The surface that this antibody Fv covered on L-rhamnose mutarotase from Enterococcus faecalis had two characters. The heavy chain lay mainly over the acidic end of a helix and the loop beyond it, while the light chain reached an aromatic patch and a neighboring helical stretch. All structures and binding effects here are computed estimates that only experiments could confirm.

Target sequence: MIKKAFCMQVYPDQHAEYQRRHEKLWPEMRQMLKEHGAIKYQIFLNPETSTLFGYLEIEDEARWEQIALTPINQKWWNYMEDIMETNPDCSPMTAELKKVFEL

Starting design: VH: QVQLVQSGAEVKKPGSSVKVSCKASGYSLTNLRISWVRQAPGQGLEYLGIISFRTGRSNYNEKFKGRVTITADKSTSTAYMELSSLRSEDTAVYYCARGGPDDDGEDGVFDVWGQGTMVTVSS VL: DVVMTQSPLSLPVTLGQPASISCRSSQSVSGVFSSLSLYWFQQRPGQSPRRLIYKISIRASGVPDRFSGSGSGTDFTLKISRVEAEDVGVYYCMQIGHKTATFGQGTKLEIK

Predicted starting complex, target first:
């Protein structure tokens, strides 16, 4: 099991829309994430800074890396581009966080 | 299929500005994104920035932030790149390219390029 | 910014022989959602760049199967199994896994 922590940025006027889109996660997107090894995936918002904090547990790194090749993931990236900061390929702009403590 | 056609060559003096256009044609341009890349004579490729037609938002290479402005006009399906305070080292061919995936789930990143626009900065 | 370093910068090749181009990044091109953010372009003399390979190893439409891409992390390779006369030009790698896309310096392929 592999654990990842990271941050992203949602646009300041799009907090509620970000939450709504994830509450209504497309069934095919949900299925694709599970098929590629997602075990636990939580996203937290700091509303003061518009920073999103993600915590992700996956079964396998190589299988997880393949999500970028799926048509449903490309559609999701395209869909989300209008409310959050993205790289030129529409992937979420992420900064990976270093674990500094675990109880 | 998407095609990108750019405006013609320009000769500019140092300190002036240039505005290059990139007109997109083809099907389904709603989610079009246009990136700009330049190439000085005999040199490599350098990314300038990108614009989303859907949102009107631009992101820039920080090296050029403050001098470059990228805009889009949905009604004419045209993106624009304006570079101000021109210097001789800004002499280059300026390309536009498609910048991201479309609604069909295809990658789309830099898969279509304009023909290029030569901008010469000389006194 | 991520610096992309290509090797060699000049590549004379005998017609029909293989060619290999290396691309190294100063940082990993991997992100949480994508580790495949490495692309290859061909620019023939007097033409706009043309996408050859996207997502490390996938050939773009219309690209001959003699072209292949591979690599991971910071080290990537473009291979041409048998060079043809039409392959003359400059080859660029590009990363898009970070805020600012960056290109390698280019590798000029010539027929000896």
């Amino acid at each position: 099991m592999i654990k990842k922590a990271f941050c992203m940025q949602v646009y300041p006027d799009q907090h509620a829309e970000y939450q709504r889109r994830h509450e209504k996660l497309w069934p095919e997107m949900r299925q694709m994430l599970k098929e590629h090894g997602a075990i636990k995936y939580q996203i937290f918002l700091n509303p003061e800074t518009s920073t999103l904090f993600g915590y992700l547990e996956i079964e396998d790194e190589a299988r997880w890396e393949q999500i970028a090749l799926t048509p449903i993931n490309q559609k999701w990236w395209n869909y989300m581009e209008d409310i959050m900061e993205t790289n030129p390929d529409c992937s979420p702009m992420t900064a990976e966080l270093k674990k500094v403590f675990e109880l | 299929q998407v095609q990108l056609v750019q405006s013609g060559a320009e000769v500019k003096k140092p300190g002036s500005s240039v505005k290059v256009s990139c007109k997109a044609s083809g099907y389904s341009l709603t989610n079009l994104r246009i990136s700009w890349v330049r190439q000085a004579p005999g040199q490599g490729l350098e990314y300038l920035g990108i614009i989303s037609f859907r949102t009107g938002r631009s992101n820039y290479n920080e090296k050029f932030k403050g001098r470059v402005t990228i805009t889009a006009d949905k009604s004419t399906s045209t993106a624009y790149m304006e570079l101000s305070s021109l210097r001789s080292e800004d002499t280059a061919v300026y390309y536009c390219a498609r910048g991201g995936p479309d609604d069909d789930g295809e990658d789309g990143v830099f898969d279509v390029w304009g023909q290029g626009t030569m901008v010469t900065v000389s006194s | 910014d991520v610096v992309m370093t290509q090797s060699p910068l000049s590549l004379p090749v005998t017609l029909g022989q293989p060619a290999s181009i290396s691309c190294r990044s100063s940082q990993s091109v991997s992100g949480v959602f994508s580790s495949l953010s490495l692309y290859w372009f061909q620019q023939r003399p007097g033409q706009s760049p043309r996408r050859l390979i996207y997502k490390i190893s996938i050939r773009a439409s219309g690209v001959p199967d003699r072209f292949s891409g591979s690599g991971s992390g910071t080290d990537f390779t473009l291979k041409i199994s048998r060079v043809e006369a039409e392959d003359v030009g400059v080859y660029y790698c590009m990363q898009i896994g970070h805020k600012t896309a960056t290109f390698g310096q280019g590798t000029k392929l010539e027929i000896k």

Binder residues carry H: or L: for the heavy or light chain, numbered sequentially along each, and target residues have no prefix. At the outset, H:Arg33 and H:Arg54 formed salt bridges with Glu81, and L:Phe33 nestled among Phe6, Tyr41, Trp64, Pro92 and Thr94.

The first trial put proline in place of L:Ser35 in CDR-L1, and the calculation favored it. Both residues rested against Glu65, but L:Leu36 now reached Glu65 too, H:Tyr47 met Pro88, and the H:Pro101 backbone hydrogen-bonded to Asn78. The benefit may therefore have come indirectly, through the seating of the Fv. This became the working design.

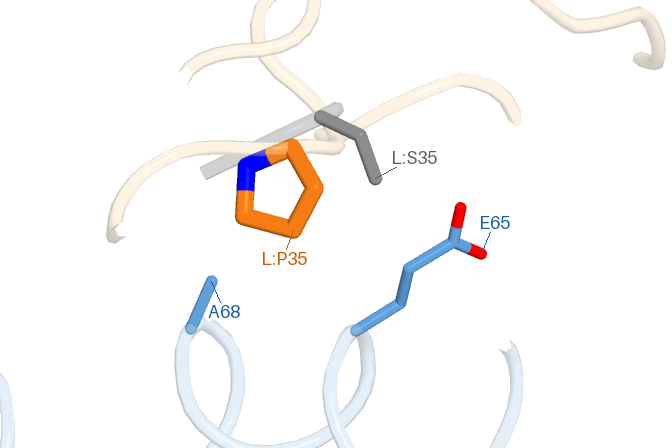
Proline (orange) in place of L:Ser35 (gray), with the target's Glu65 and Ala68 in blue. The close-ups each come from a single predicted structure, whose polar contacts are dashed; the text counts only contacts that most of the models share.

Tryptophan in place of L:Ile58 in CDR-L2 left the modelled interaction essentially unchanged. The larger ring leaned on Leu69 just as isoleucine had, finding no further partner, and was not kept.

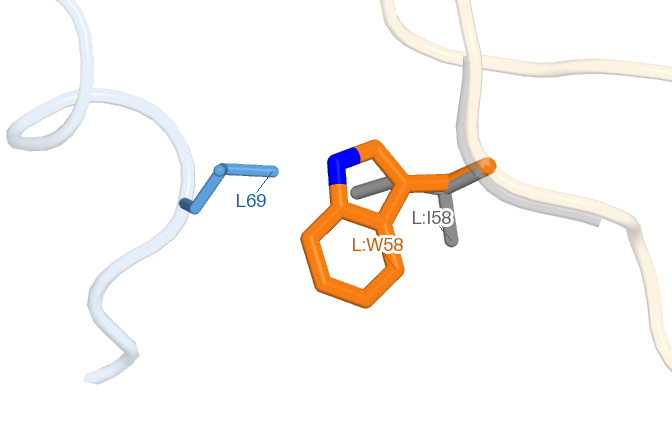
Tryptophan in place of L:Ile58, beside Leu69.

With glycine in place of L:Leu36 and lysine in place of L:His98 in CDR-L3, the modelled interaction got stronger. Glycine gave up leucine's packing against Glu65 and Leu69, but nearby L:Ser37 gained a hydrogen bond to Asp89 and L:Phe33 reached Ile67. Where histidine had only grazed Asn87, the lysine backbone bonded to it. Neither substitution could be credited alone, and both were carried forward.

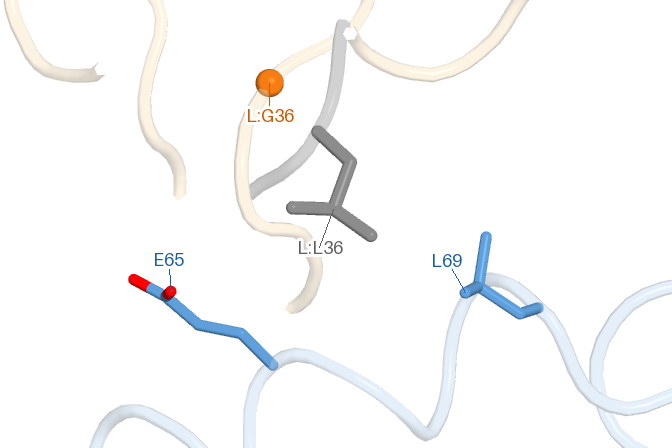
Glycine in place of L:Leu36, with Glu65 and Leu69.

Tyrosine in place of H:Arg57 in CDR-H2, together with tryptophan in place of L:Lys55 in CDR-L2, was predicted to be tolerated. Tyrosine lay against Tyr11 and Asp82 but lacked arginine's hydrogen bond to the Asp82 backbone, while tryptophan covered Ala68 as well as Leu69. Added packing may have offset lost polar contacts. Neither was adopted.

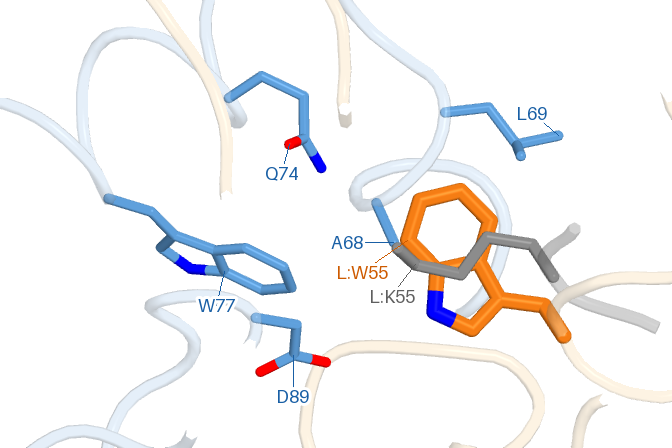
Tryptophan in place of L:Lys55, with Ala68, Leu69, Gln74, Trp77 and Asp89.

Next came tyrosine in place of H:Ile50 and phenylalanine in place of H:Arg57, a pair disfavored by the calculation and dropped. The rings kept the respective contacts with Pro88 and Tyr11, but the bond to the Asp82 backbone disappeared. H:Arg33 traded Asn78 for the loop from Thr86 to Pro88, and H:Arg54 lost its Glu81 salt bridge, suggesting that the rings disturbed the polar network around them.

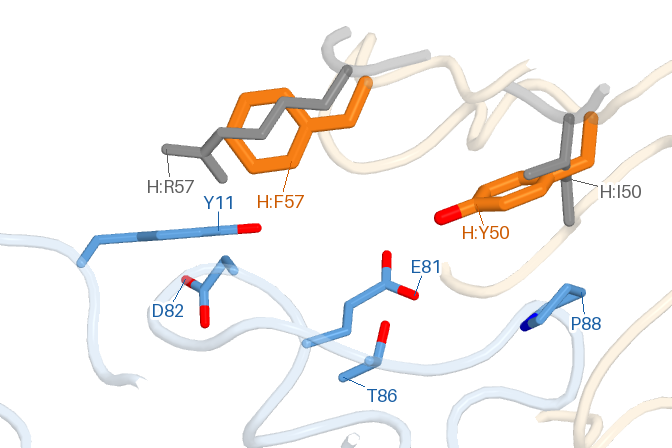
Phenylalanine in place of H:Arg57 and tyrosine in place of H:Ile50, with Tyr11, Glu81, Asp82 and Pro88.

Lysine in place of H:Arg54 in CDR-H2 made little difference to the calculation. Arginine had bridged Glu81 and Asp82 and bonded to the Asn78 backbone, whereas lysine only brushed them. Retaining a positive charge near the acids may have sufficed, though the working design kept arginine.

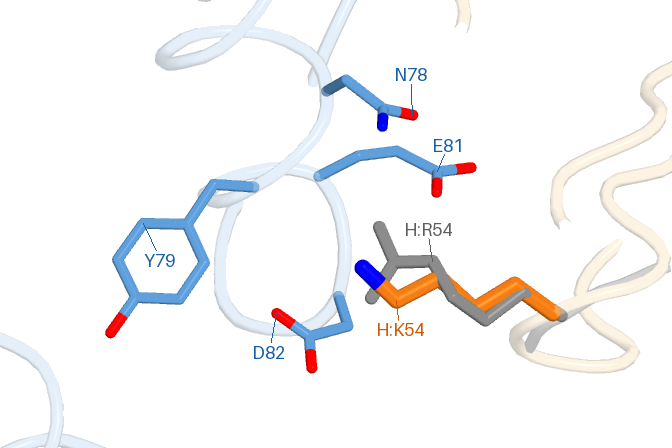
Lysine in place of H:Arg54, with Asn78, Tyr79, Glu81 and Asp82.

The seventh trial combined methionine in place of H:Arg33 in CDR-H1 with asparagine in place of L:Ser34 in CDR-L1, and the modelled interaction got weaker. Methionine still touched Cys90 but could supply neither the Glu81 salt bridge nor the Asn78 hydrogen bond. Asparagine, unlike the scarcely engaged serine, met Trp77 and Ser91 and bonded to Asp89. Losing arginine was thus the likelier cause, and the pair was set aside.

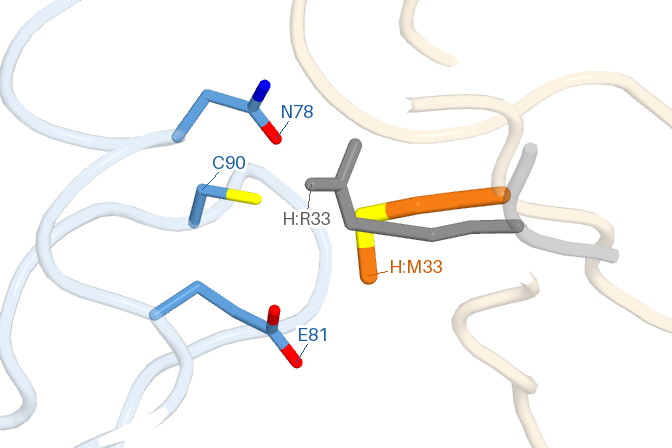
Methionine in place of H:Arg33, with Asn78, Glu81 and Cys90.

Lysine in place of H:Arg54, now with asparagine in place of L:Ile58, was slightly disfavored by the calculation. Lysine held the Asn78 backbone without the salt bridges, and asparagine remained against Leu69. H:Asn31 and H:Pro101 also stopped packing against Asn78, so the small cost may have been spread over several sites. Neither substitution was retained.

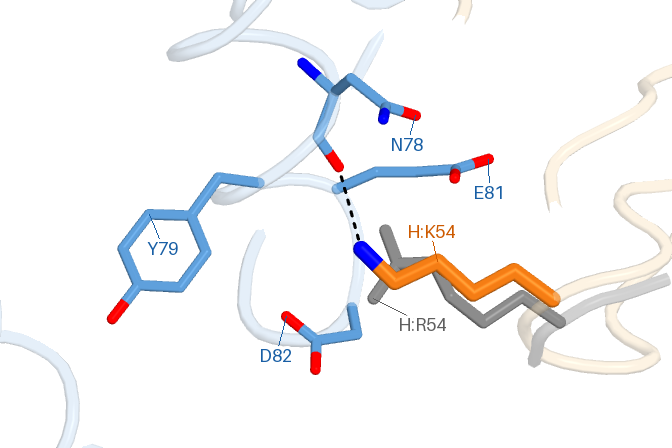
Lysine in place of H:Arg54, near Asn78, Glu81 and Asp82.

Tyrosine in place of L:Ser34 and lysine in place of L:Pro35 were predicted to be tolerated, and the working design stood. Despite its size, tyrosine made only glancing contacts, as serine had. Lysine lay against Glu65 like proline, without forming the salt bridge its charge might suggest.

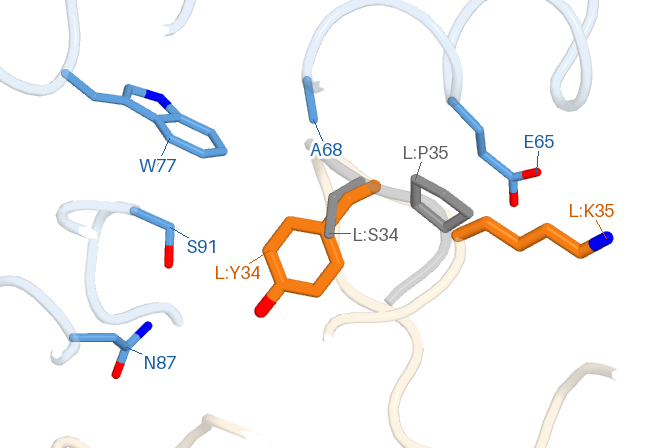
Tyrosine in place of L:Ser34 and lysine in place of L:Pro35, with Glu65, Ala68, Trp77, Asn87 and Ser91.

The tenth trial brought asparagine in place of H:Ser28, alanine in place of L:Pro35 and asparagine in place of L:Lys98, with no appreciable computed effect. The CDR-H1 position had no lasting target contact either way, alanine preserved the Glu65 contact, and asparagine kept the backbone bond to Asn87, which needs no particular side chain. None was carried forward.

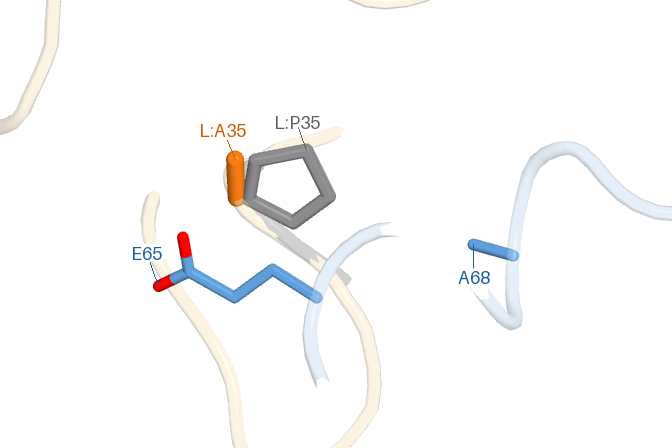
Alanine in place of L:Pro35, beside Glu65 and Ala68.

With histidine in place of H:Pro101 in CDR-H3, the modelled interaction held level. Proline had fitted against Gln74, Asn78 and Cys90; histidine made hydrogen bonds with Gln74, Asn78 and the Asp89 backbone. Meanwhile H:Arg54 lost its Glu81 salt bridge, perhaps cancelling the gain, and proline stayed.

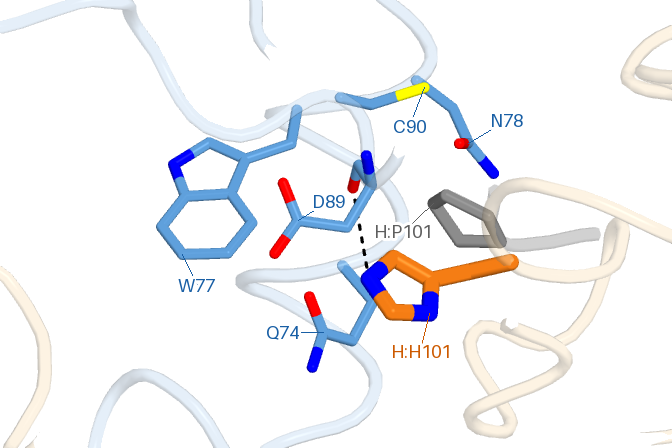
Histidine in place of H:Pro101, with Gln74, Trp77, Asn78, Asp89 and Cys90.

Asparagine in place of L:Ser34, leucine in place of L:Gly36 and asparagine in place of L:Ile58 were together predicted to be slightly advantageous. L:Asn34 again packed against Trp77 and Ser91, and its amide, a good partner for a carboxylate, bonded to Asp89 as L:Ser37 let go. The restored leucine recovered Glu65 and Leu69, while L:Asn58 largely withdrew from Leu69. The CDR-L1 contacts plausibly supplied the margin, although no substitution was isolated. All three entered the working design.

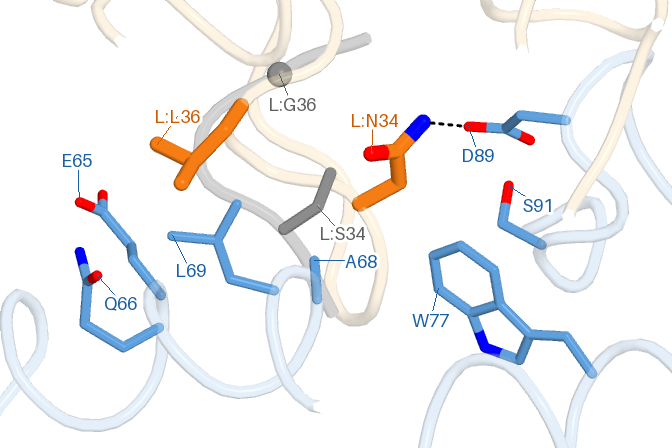
Asparagine in place of L:Ser34 and leucine in place of L:Gly36, with Glu65, Leu69, Trp77, Asp89 and Ser91.

Tyrosine in place of H:Glu106 in CDR-H3, paired with asparagine in place of L:Lys98, was neutral in the calculation and was not kept. Tyrosine, like glutamate, merely skimmed Gln74. Asparagine renewed the backbone bond to Asn87, which lysine by then hardly reached, but contacts elsewhere were both gained and lost.

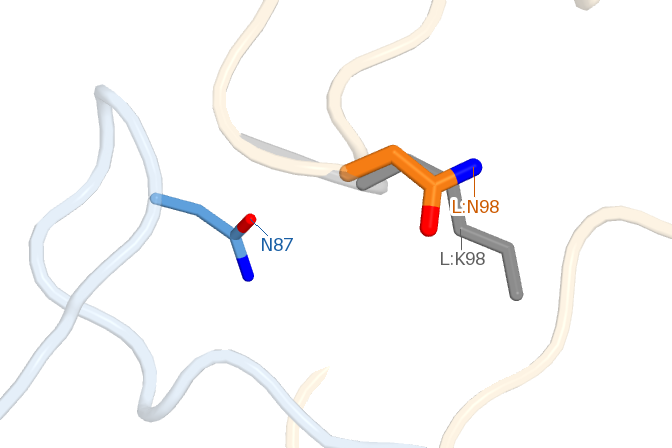
Asparagine in place of L:Lys98, beside Asn87.

Histidine in place of H:Arg33 was predicted to be tolerated. It lacked arginine's salt bridge and its bond to Asn78, yet still packed against Glu81 and Cys90 and hydrogen-bonded to Glu81. Set beside the methionine trial, this suggested that a polar partner for Glu81 mattered more than a full charge. Arginine remained.

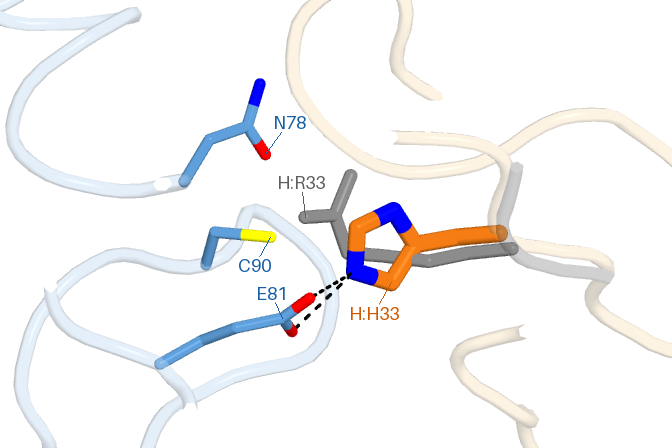
Histidine in place of H:Arg33, with Asn78, Glu81 and Cys90.

When aspartate in place of H:Thr30 in CDR-H1 accompanied lysine in place of H:Arg54, the modelled interaction weakened. Lysine paired with Asp82 but lost Glu81 and the Asn78 backbone. Neither threonine nor aspartate held on to the target, although extra negative charge near an acidic surface could have contributed. Both substitutions were discarded.

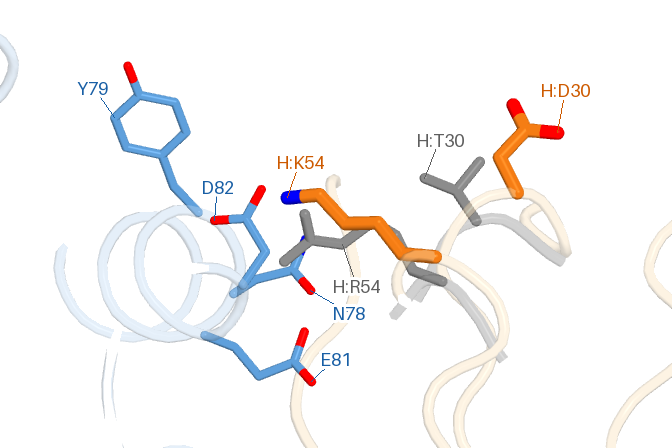
Lysine in place of H:Arg54 and aspartate in place of H:Thr30, with Asn78, Tyr79, Glu81 and Asp82.

The sixteenth trial joined lysine in place of H:Arg54, arginine in place of L:Ser30 and serine in place of L:Thr100, and was predicted to be damaging. The new CDR-L1 arginine bridged Glu61 and Glu65 from a previously unengaged position, and the CDR-L3 serine stayed at the fringe of Pro88. Lysine, however, formed no salt bridge with Glu81 or Asp82. The new ion pairs apparently failed to compensate for losses around the heavy chain, and the set was dropped.

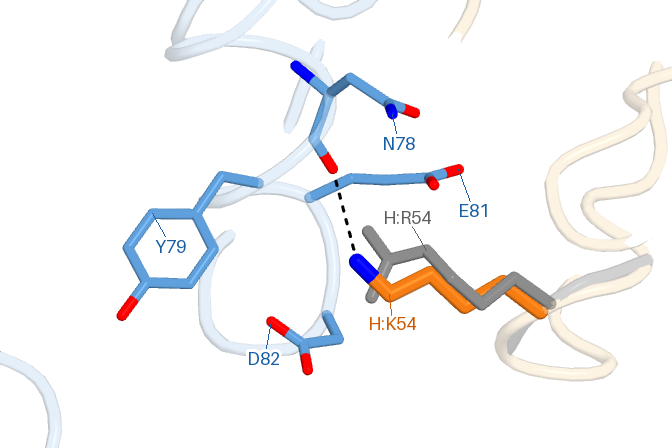
Lysine in place of H:Arg54, shown with Asn78, Tyr79, Glu81 and Asp82.

Lysine in place of H:Arg54, serine in place of H:Thr55 and alanine in place of L:Pro35 left predicted binding about where it was. Lysine bridged Asp82 and bonded to the Tyr79 backbone, while alanine maintained the Glu65 contact. Serine hydrogen-bonded to Glu81, which threonine had only packed against, possibly covering for the missing arginine. The working design was unchanged.

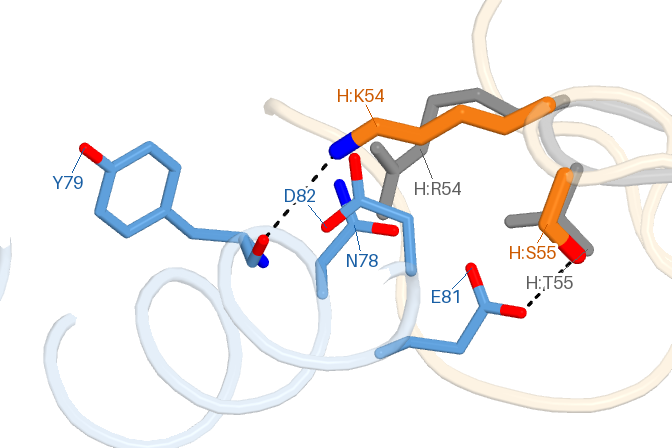
Lysine in place of H:Arg54 and serine in place of H:Thr55, with Asn78, Tyr79, Glu81 and Asp82.

Serine in place of H:Pro101 and aspartate in place of H:Gly105, both in CDR-H3, were predicted to be tolerated but were not adopted. Serine made backbone bonds to Gln74 and Asn78 while giving up proline's packing against Trp77, Asn78 and Cys90, seemingly an even exchange. Aspartate found no stable partner where glycine had grazed the surface.

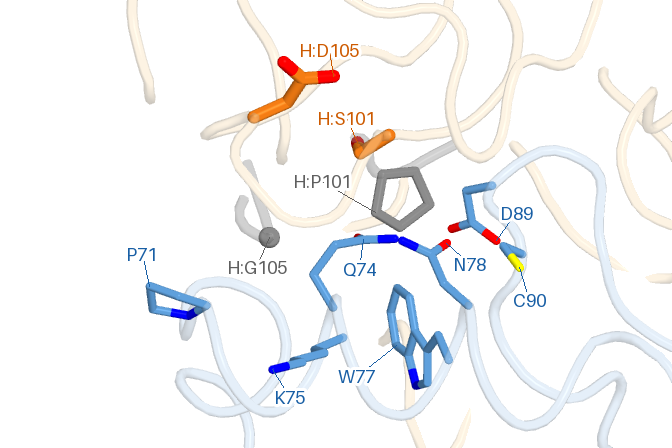
Serine in place of H:Pro101 and aspartate in place of H:Gly105, with Pro71, Gln74, Trp77, Asn78 and Cys90.

The best design overall came from the twelfth trial, and the calculation favored it over the start by a wide margin, with a confidently predicted interface. It differed from the start by L:Asn34, L:Pro35, L:Asn58 and L:Lys98.

Final design: VH: QVQLVQSGAEVKKPGSSVKVSCKASGYSLTNLRISWVRQAPGQGLEYLGIISFRTGRSNYNEKFKGRVTITADKSTSTAYMELSSLRSEDTAVYYCARGGPDDDGEDGVFDVWGQGTMVTVSS VL: DVVMTQSPLSLPVTLGQPASISCRSSQSVSGVFNPLSLYWFQQRPGQSPRRLIYKISNRASGVPDRFSGSGSGTDFTLKISRVEAEDVGVYYCMQIGKKTATFGQGTKLEIK

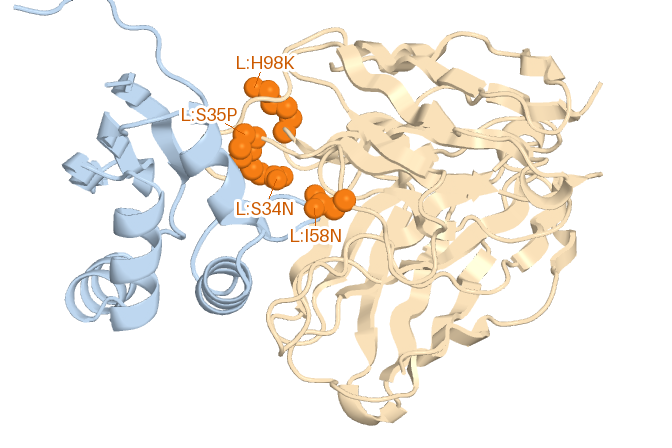
The final complex, with the target pale blue, the binder pale orange and the side chains that differ from the start as orange spheres.

Against Asn78, Glu81 and Asp82, the predictions favored positive charges and hydrogen-bond donors. H:33 suited arginine or histidine, both able to engage Glu81. Arginine was the safer choice at H:54, since lysine was tolerated alone but appeared in several disfavored combinations. On the light chain, L:Phe33 occupied the aromatic patch throughout, though it was never varied. The computed gains came with proline rather than serine at L:35, where alanine and lysine were also tolerated in combinations, and with sets that gave Asp89 a hydrogen-bond partner such as L:Asn34. Larger aromatics near Leu69 brought no predicted benefit. The predictions argued against combinations that made H:33 nonpolar, placed rings at both H:50 and H:57, or added an acid at H:30 while giving up H:Arg54.